Scientist: The target is a FliG C-terminal domain-containing protein: MSDLVDFEDLRDLDGSDLRAVLDQVSTEQLLSAMAGTPPGLRRLLLTKLSSSSAVQLEAQINAYGTVSFESAKNAQRALVDALCRLSRAGQVAFDDPEDMVA

The starting nanobody, numbered sequentially like the target, is: QVQLVETGGGLVQAGGSLRLSCAASGRTSSLGAMAWFRQAPGTEREFVALIYYGGVTYYADSVKGRFVISRDNDKNMAYLQMNSLKSEDTAIYYCGARDYLLRGSEDDENDYDYWGQGTQVTVSS

A model of the two together, with the target as the first chain:
Amino acid sequence: MSDLVDFEDLRDLDGSDLRAVLDQVSTEQLLSAMAGTPPGLRRLLLTKLSSSSAVQLEAQINAYGTVSFESAKNAQRALVDALCRLSRAGQVAFDDPEDMVA
Amino acid sequence: QVQLVETGGGLVQAGGSLRLSCAASGRTSSLGAMAWFRQAPGTEREFVALIYYGGVTYYADSVKGRFVISRDNDKNMAYLQMNSLKSEDTAIYYCGARDYLLRGSEDDENDYDYWGQGTQVTVSS
């Protein structure tokens, strides 16, 4: 399951489900993953959050600065793993990634 | 687990300055927020200042412009520089921390998971 899911699949979540996934990882993991996210995808994810959360998180990402490629990928993998766990537990609505590949 | 240890408290004259430190141990780097609260005898614990992992700060109105919170993420330290101290600032100052960035409010002590034992600050006239 997680081998077929990548970080970009977070764009398919609604705001409450996205927030639930983001809340599963540590602050370091969250900021490292977001700091290593392409600006377009990062903006898209931020727009799904409440205005206050988006402003706060964006400020933290900017203050956090740049991260290594390895740190970003490891952190993004942790978020994908969280998405998969929550989806299997029925706690977020996430479709099978097979449709995204086809 | 995280343990927090405050240092730097003491007796200081009104108008003086004091710097508090909070050392976090027992983890590598996940404290989403570190904060200072204070409690004078016969009162509830009062929010003073908060700093998020990425450096964003928030202050209680009563200390805004006089106190500066900062942190060093590499050393897991938080600091509170207290300037222009008043007798009303006399209290036990507690360092609080929590793991997550987006959970909880800034000023609700119940949203912090870890606490130090406190350090006394006494401001004399």

All structures and outcomes here are computed predictions, not laboratory measurements.

How does Ser29Thr + Tyr100Asp + Leu101Ile + Leu102His fare?

Colleague: Binder Ser29 has no steady partner and Tyr100 only grazes the target. In CDR3, Leu101 rests on target Thr27, Leu31 and Gln60, and Leu102 on target Arg19, Leu30 and Leu57. The mutant underperforms in silico. It has no reliable pose, and no single change can be blamed.

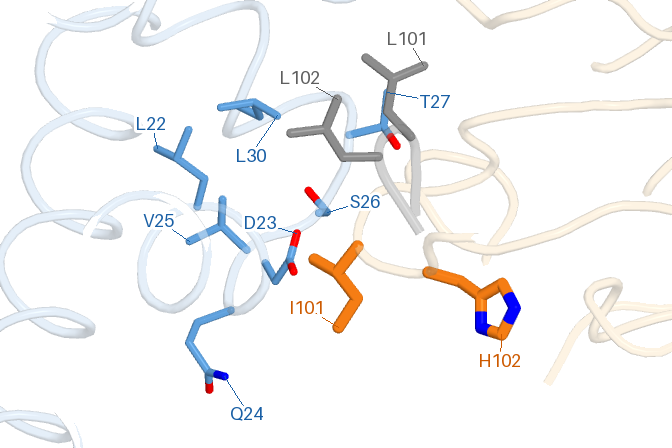
Leu101Ile + Leu102His overlaid on the earlier pose near target Leu22, Thr27 and Leu30, with old side chains gray, new ones orange and target residues blue. Here and below, any dashes link polar atoms that lie close in one sampled model; the text counts only contacts that most of the models share.

Scientist: What about Leu31Tyr + Gly32Ser + Gly55Ala + Leu102Tyr?

Colleague: Besides Leu102, this replaces binder Leu31 and Gly32, which brush target Thr27, and Gly55, which brushes target Gln60. It is inferior by the score to the incumbent, still the starting design. All four residues grow, so crowding is possible, but the placement is uncertain.

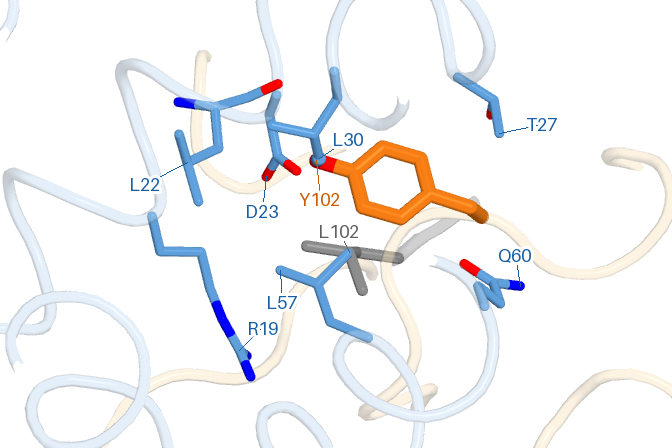
Leu102Tyr beside target Arg19, Leu30 and Leu57.

Scientist: And Tyr100Asn alone?

Colleague: The tyrosine lightly touches target Asp23, Val25 and Thr27. The mutant is about level by the score and is not kept. Asn100 hydrogen-bonds to target Asp23 and binder Arg103 gains a salt bridge there, perhaps only repaying the cost of displacing water.

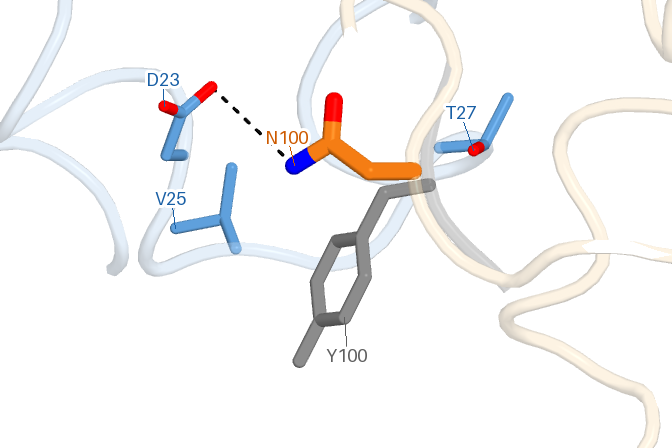
Tyr100Asn with target Asp23, Val25 and Thr27.

Scientist: What does Ser29Tyr do in CDR1?

Colleague: The serine makes no consistent contact. This mutant is less likely to bind, by the model. No dependable pose emerges, and the contacts don't explain the loss.

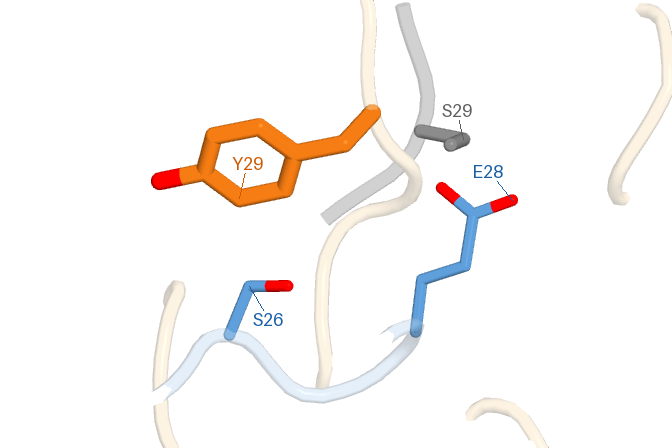
Ser29Tyr overlaid on the earlier pose near target Ser26 and Glu28.

Scientist: How about Gly32Pro + Val56Arg + Tyr100Arg + Leu102Phe?

Colleague: Binder Val56, in CDR2, lies against target Ala59 and Gln60, and Leu102 against the target's leucines; the other two are peripheral. The mutant performs about the same in silico, so the incumbent stays. Without a trustworthy pose, that tolerance is unexplained.

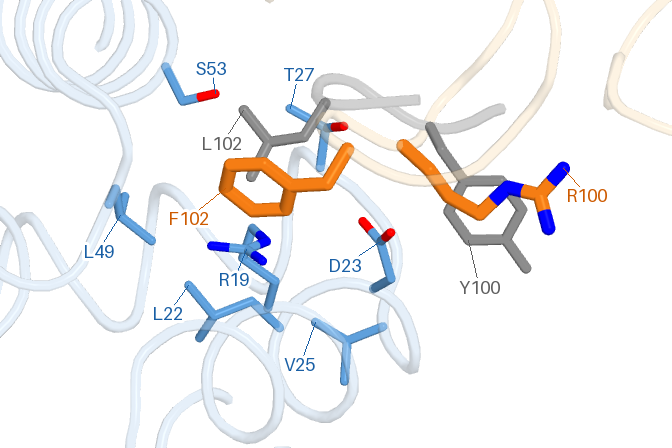
Leu102Phe + Tyr100Arg near target Arg19, Leu22 and Asp23.

Scientist: And Gly54Asp + Val56Tyr + Tyr100Ile + Leu101Val?

Colleague: Binder Gly54 hydrogen-bonds through its backbone to target Gln60, which Val56 and Leu101 also touch, while Tyr100 makes little contact. By the score, the mutant is inferior. Its pose is unresolved, though disturbing several partners of that glutamine could be costly.

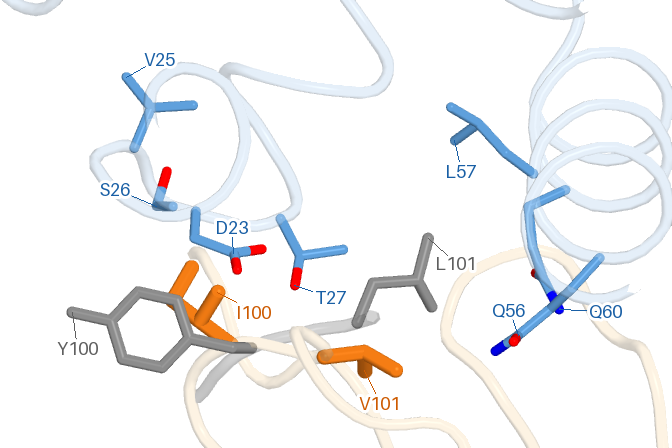
Leu101Val + Tyr100Ile overlaid on the earlier pose near target Thr27, Gln56 and Gln60.

Scientist: What happens with just Leu102Thr?

Colleague: The leucine nestles against target Arg19, Leu30 and Leu57, and its backbone bonds to that arginine. The mutant underperforms in silico and cannot be placed reliably. Threonine is probably too short and polar for this greasy patch.

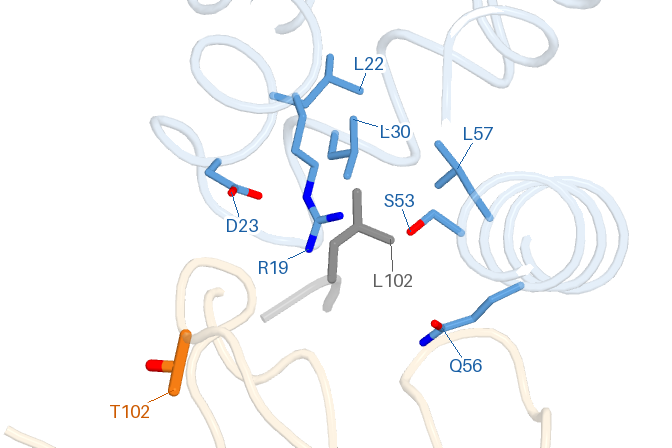
Leu102Thr overlaid on the earlier pose near target Arg19, Leu30 and Leu57.

Scientist: And something larger, Leu102Trp?

Colleague: It replaces the same leucine on the same patch. By the model, this mutant is less likely to bind. There is no convincing pose, but the rigid, bulky ring may fit poorly despite being hydrophobic.

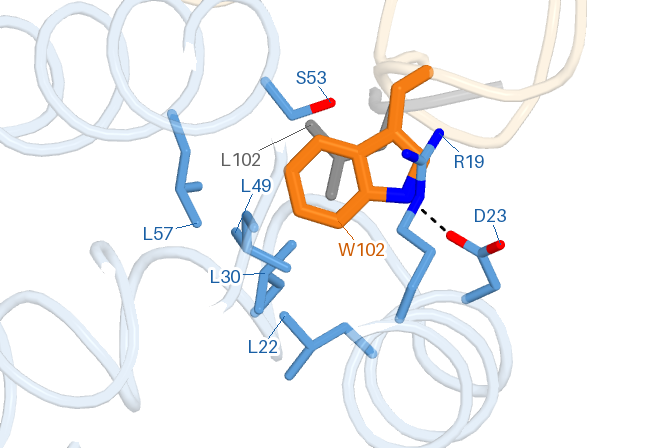
Leu102Trp among target Leu22, Leu30, Leu49 and Leu57.

Scientist: What of Ser30Arg + Gly54Val + Tyr100Asn + Leu102Met?

Colleague: Binder Ser30 skims target Ser26 and Thr27, Gly54 bonds to target Gln60, Tyr100 is loosely engaged, and Leu102 occupies the greasy patch. The mutant outperforms in silico and becomes the incumbent.

Arg30 now lies against target Asp23 and hydrogen-bonds to its backbone, while Val54 covers target Gln60, Ala63 and Tyr64. Met102 meets target Leu22 and bonds through its backbone to target Ser53; Asn100 makes only glancing contact. Binder Ser29 gains a backbone bond to target Thr27 as Asp99 loses one, and binder Tyr53 leaves target Tyr64. The added packing may help, but no change earns the credit alone.

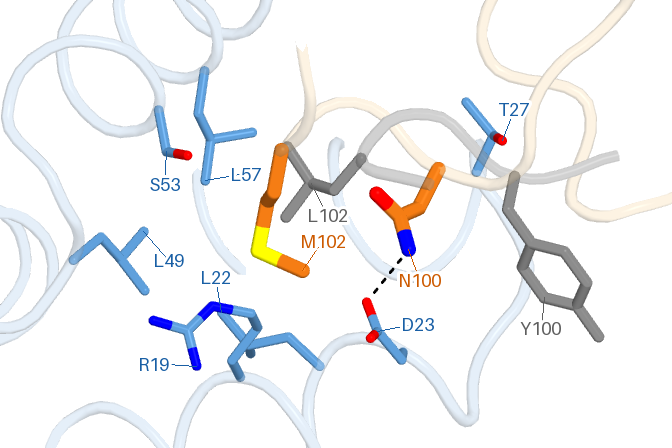
Leu102Met + Tyr100Asn near target Leu22, Asp23 and Ser53.

Scientist: From there, what does Val54Gln do?

Colleague: The valine sits on the target helix at Gln60, Ala63 and Tyr64. The mutant is far inferior by the score, with no reliable pose. That surface seems to favor a compact nonpolar group over a flexible amide.

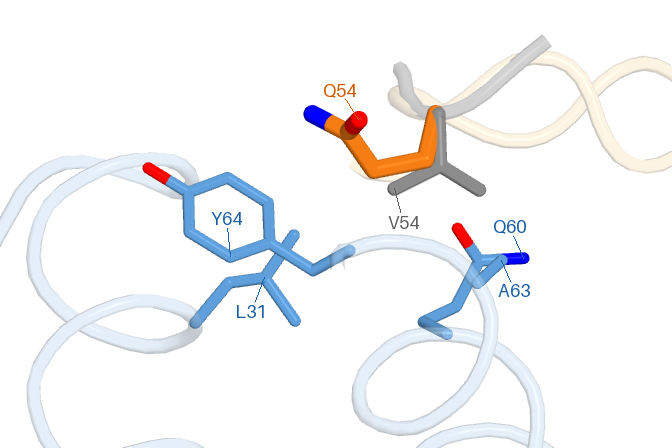
Val54Gln beside target Gln60, Ala63 and Tyr64.

Scientist: And Ser29Arg + Tyr52Phe + Val54Ala + Leu101Asp?

Colleague: Binder Ser29 bonds to target Thr27, Tyr52 hydrogen-bonds to target Gln56, Val54 covers the helix, and Leu101 contacts target Leu31, Leu57 and Gln60. The mutant is far less likely to bind, by the model. Its placement is uncertain; a charge among leucines, a missing hydroxyl and reduced packing could all contribute.

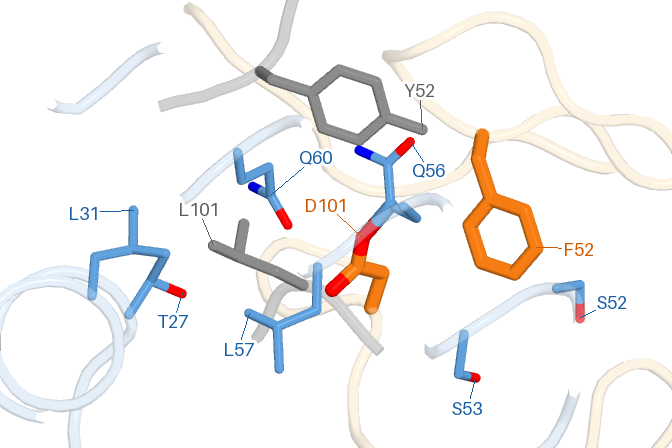
Leu101Asp + Tyr52Phe near target Leu31, Gln56 and Leu57.

Scientist: How does the binder's Leu31Phe fare?

Colleague: That leucine only grazes target Thr27. The mutant underperforms in silico and lacks a dependable pose. So faint a contact doesn't account for the result.

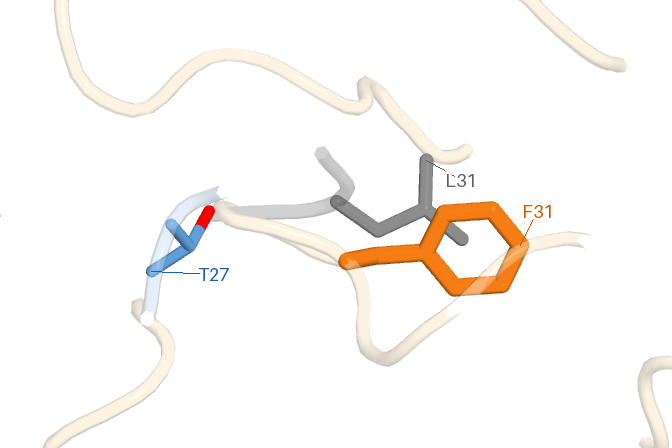
Leu31Phe beside target Thr27.

Scientist: What about Arg103Tyr?

Colleague: The arginine just reaches target Ser53. The mutant is about as likely to bind, by the model, and is not carried forward. Tyrosine leans on target Arg19 and hydrogen-bonds to target Asp23, so extra contacts need not bring a predicted gain.

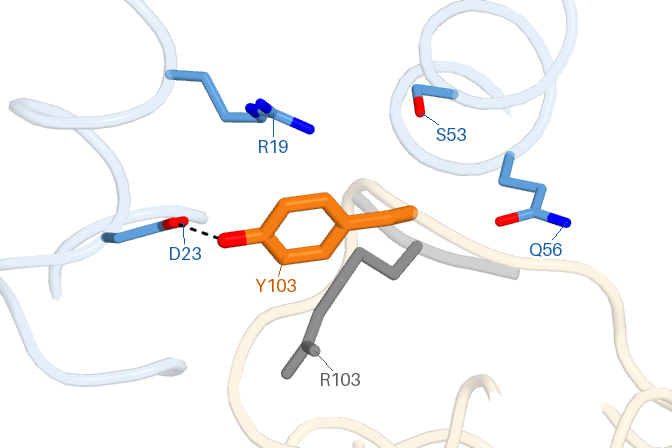
Arg103Tyr with target Arg19, Asp23 and Ser53.

Scientist: And Tyr52Gly + Val54Arg + Leu101Phe + Met102Arg?

Colleague: Binder Tyr52, Val54 and Leu101 gather around target Gln60, and Met102 touches target Leu22. This mutant underperforms heavily in silico. No pose is convincing, but removing a ring and putting charges at two nonpolar contacts plausibly disrupts the packing.

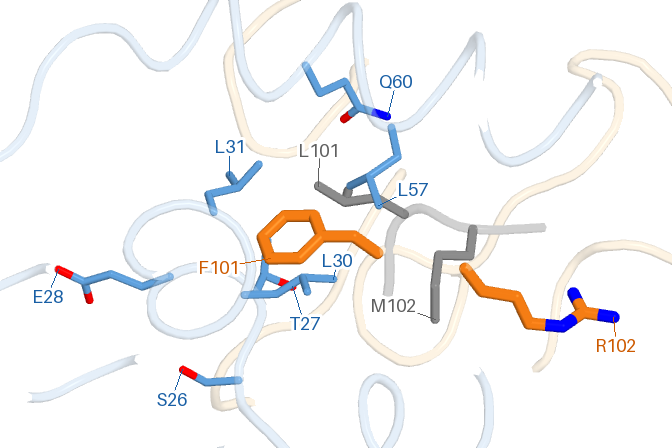
Leu101Phe + Met102Arg overlaid on the earlier pose near target Leu30, Leu31 and Leu57.

Scientist: What does Leu101Ile do by itself?

Colleague: The leucine lies against target Leu31, Leu57 and Gln60. The mutant is far superior by the score and becomes the incumbent.

Ile101 sits differently, against target Arg19, Leu22, Asp23 and Leu57, with its backbone bonded to Asp23. Binder Asn100 now presses on target Asp23, bonds to it through its own backbone, and hydrogen-bonds to the backbone of target Val25. Binder Arg30 loses its backbone bond to target Thr27. Isoleucine branches nearer the main chain, which may settle CDR3 into a better-fitting shape. The same change was in the first mutant, which lost, so its company apparently matters.

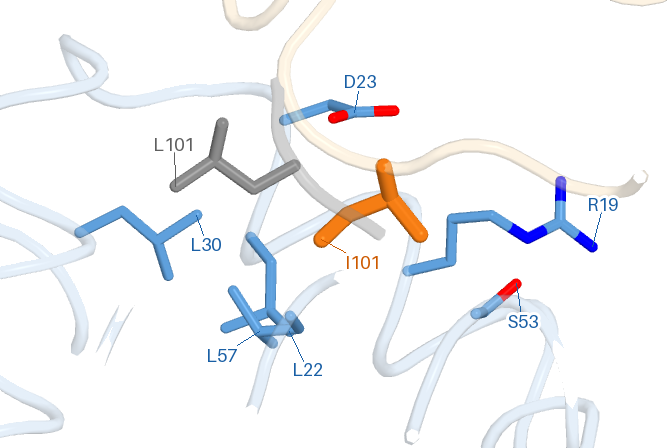
Leu101Ile, with the old binder overlaid on the new pose, near target Arg19, Leu22, Asp23 and Leu57.

Scientist: How about Asp99Gln?

Colleague: The aspartate has only marginal contact with target Asp23. By the model, the mutant is much less likely to bind, and its pose is unresolved. Target contacts don't explain this; the aspartate might support the loop's shape.

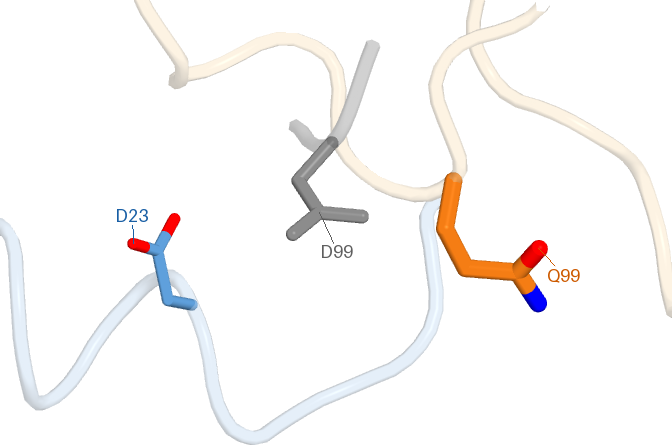
Asp99Gln beside target Asp23.

Scientist: And Val56Leu?

Colleague: In the incumbent, the valine scarcely reaches target Ala63. The mutant is more likely to bind, by the model, and is kept. Leucine rests on target Ala59 and Ala63, probably because its extra length spans the gap to these small side chains.

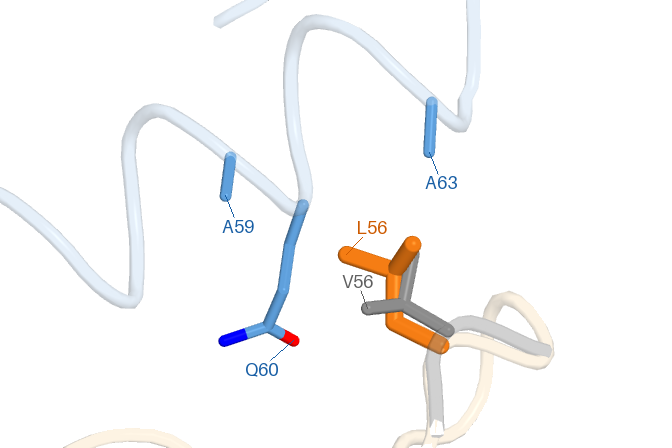
Val56Leu with target Ala59, Gln60 and Ala63.

Scientist: What happens with Met102Leu?

Colleague: The methionine now lies on target Gln56, its backbone bonded to target Ser53. Restoring leucine leaves the mutant far inferior by the score.

Leu102 contacts target Arg19, Leu22 and Leu57, and binder Arg30, Tyr52 and Ile101 gain contacts too. However, binder Asn100 loses its hydrogen bonds to target Leu22, Asp23 and Val25. Leucine suited the starting loop better than threonine or tryptophan, but here it may pull the rearranged loop away from those bonds.

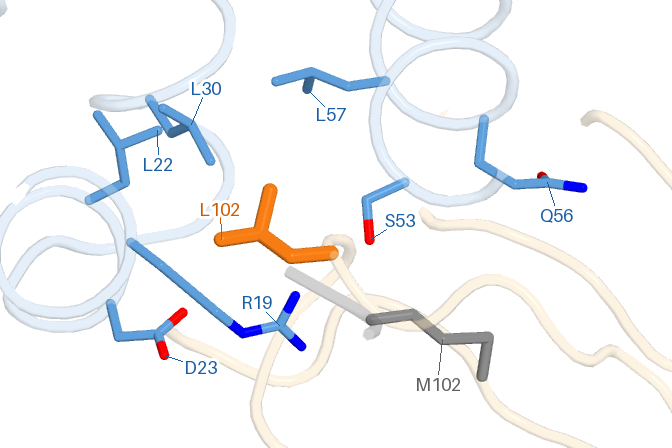
Met102Leu near target Arg19, Leu22, Ser53 and Leu57.

Scientist: Which design is best overall?

Colleague: The one carrying Ser30Arg + Gly54Val + Val56Leu + Tyr100Asn + Leu101Ile + Leu102Met. It far outperforms the start in silico, with a confidently predicted interface. Its sequence is: QVQLVETGGGLVQAGGSLRLSCAASGRTSRLGAMAWFRQAPGTEREFVALIYYVGLTYYADSVKGRFVISRDNDKNMAYLQMNSLKSEDTAIYYCGARDNIMRGSEDDENDYDYWGQGTQVTVSS

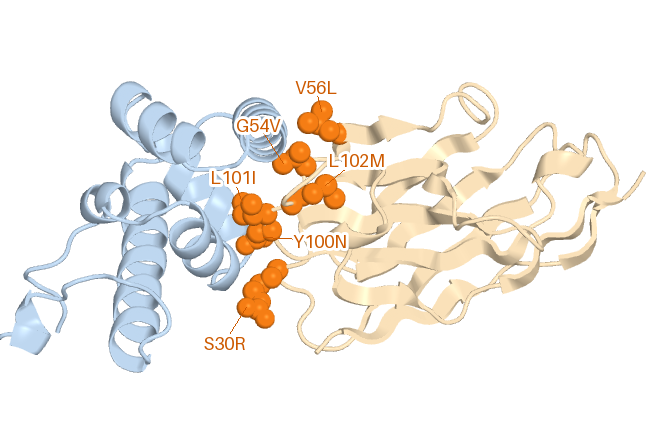
The whole final complex, with the target pale blue, the binder pale orange and side chains that differ from the start as orange spheres.

Scientist: So what does this target want from a binder?

Colleague: In CDR3, the predictions favor a small polar Asn100 that hydrogen-bonds along target Leu22 to Thr27, a branched Ile101 against target Leu22 and Leu57, and a flexible Met102 by target Ser53 and Gln56. These appear to work together, since asparagine alone brings no gain.

In CDR2, they favor aliphatic Val54 and Leu56 on the target helix from Ala59 to Tyr64, with Tyr52 retained against target Gln56 and Gln60. In CDR1, the favored design bonds a small Ser29 to target Thr27 and a long Arg30 to the backbone of target Asp23.

They disfavor glutamine at binder position 54, threonine or tryptophan at 102 in the starting loop, and leucine there once the loop has shifted. They also argue against aromatic rings at binder positions 29 and 31 and for keeping Asp99, since even residues with little target contact can be costly to change.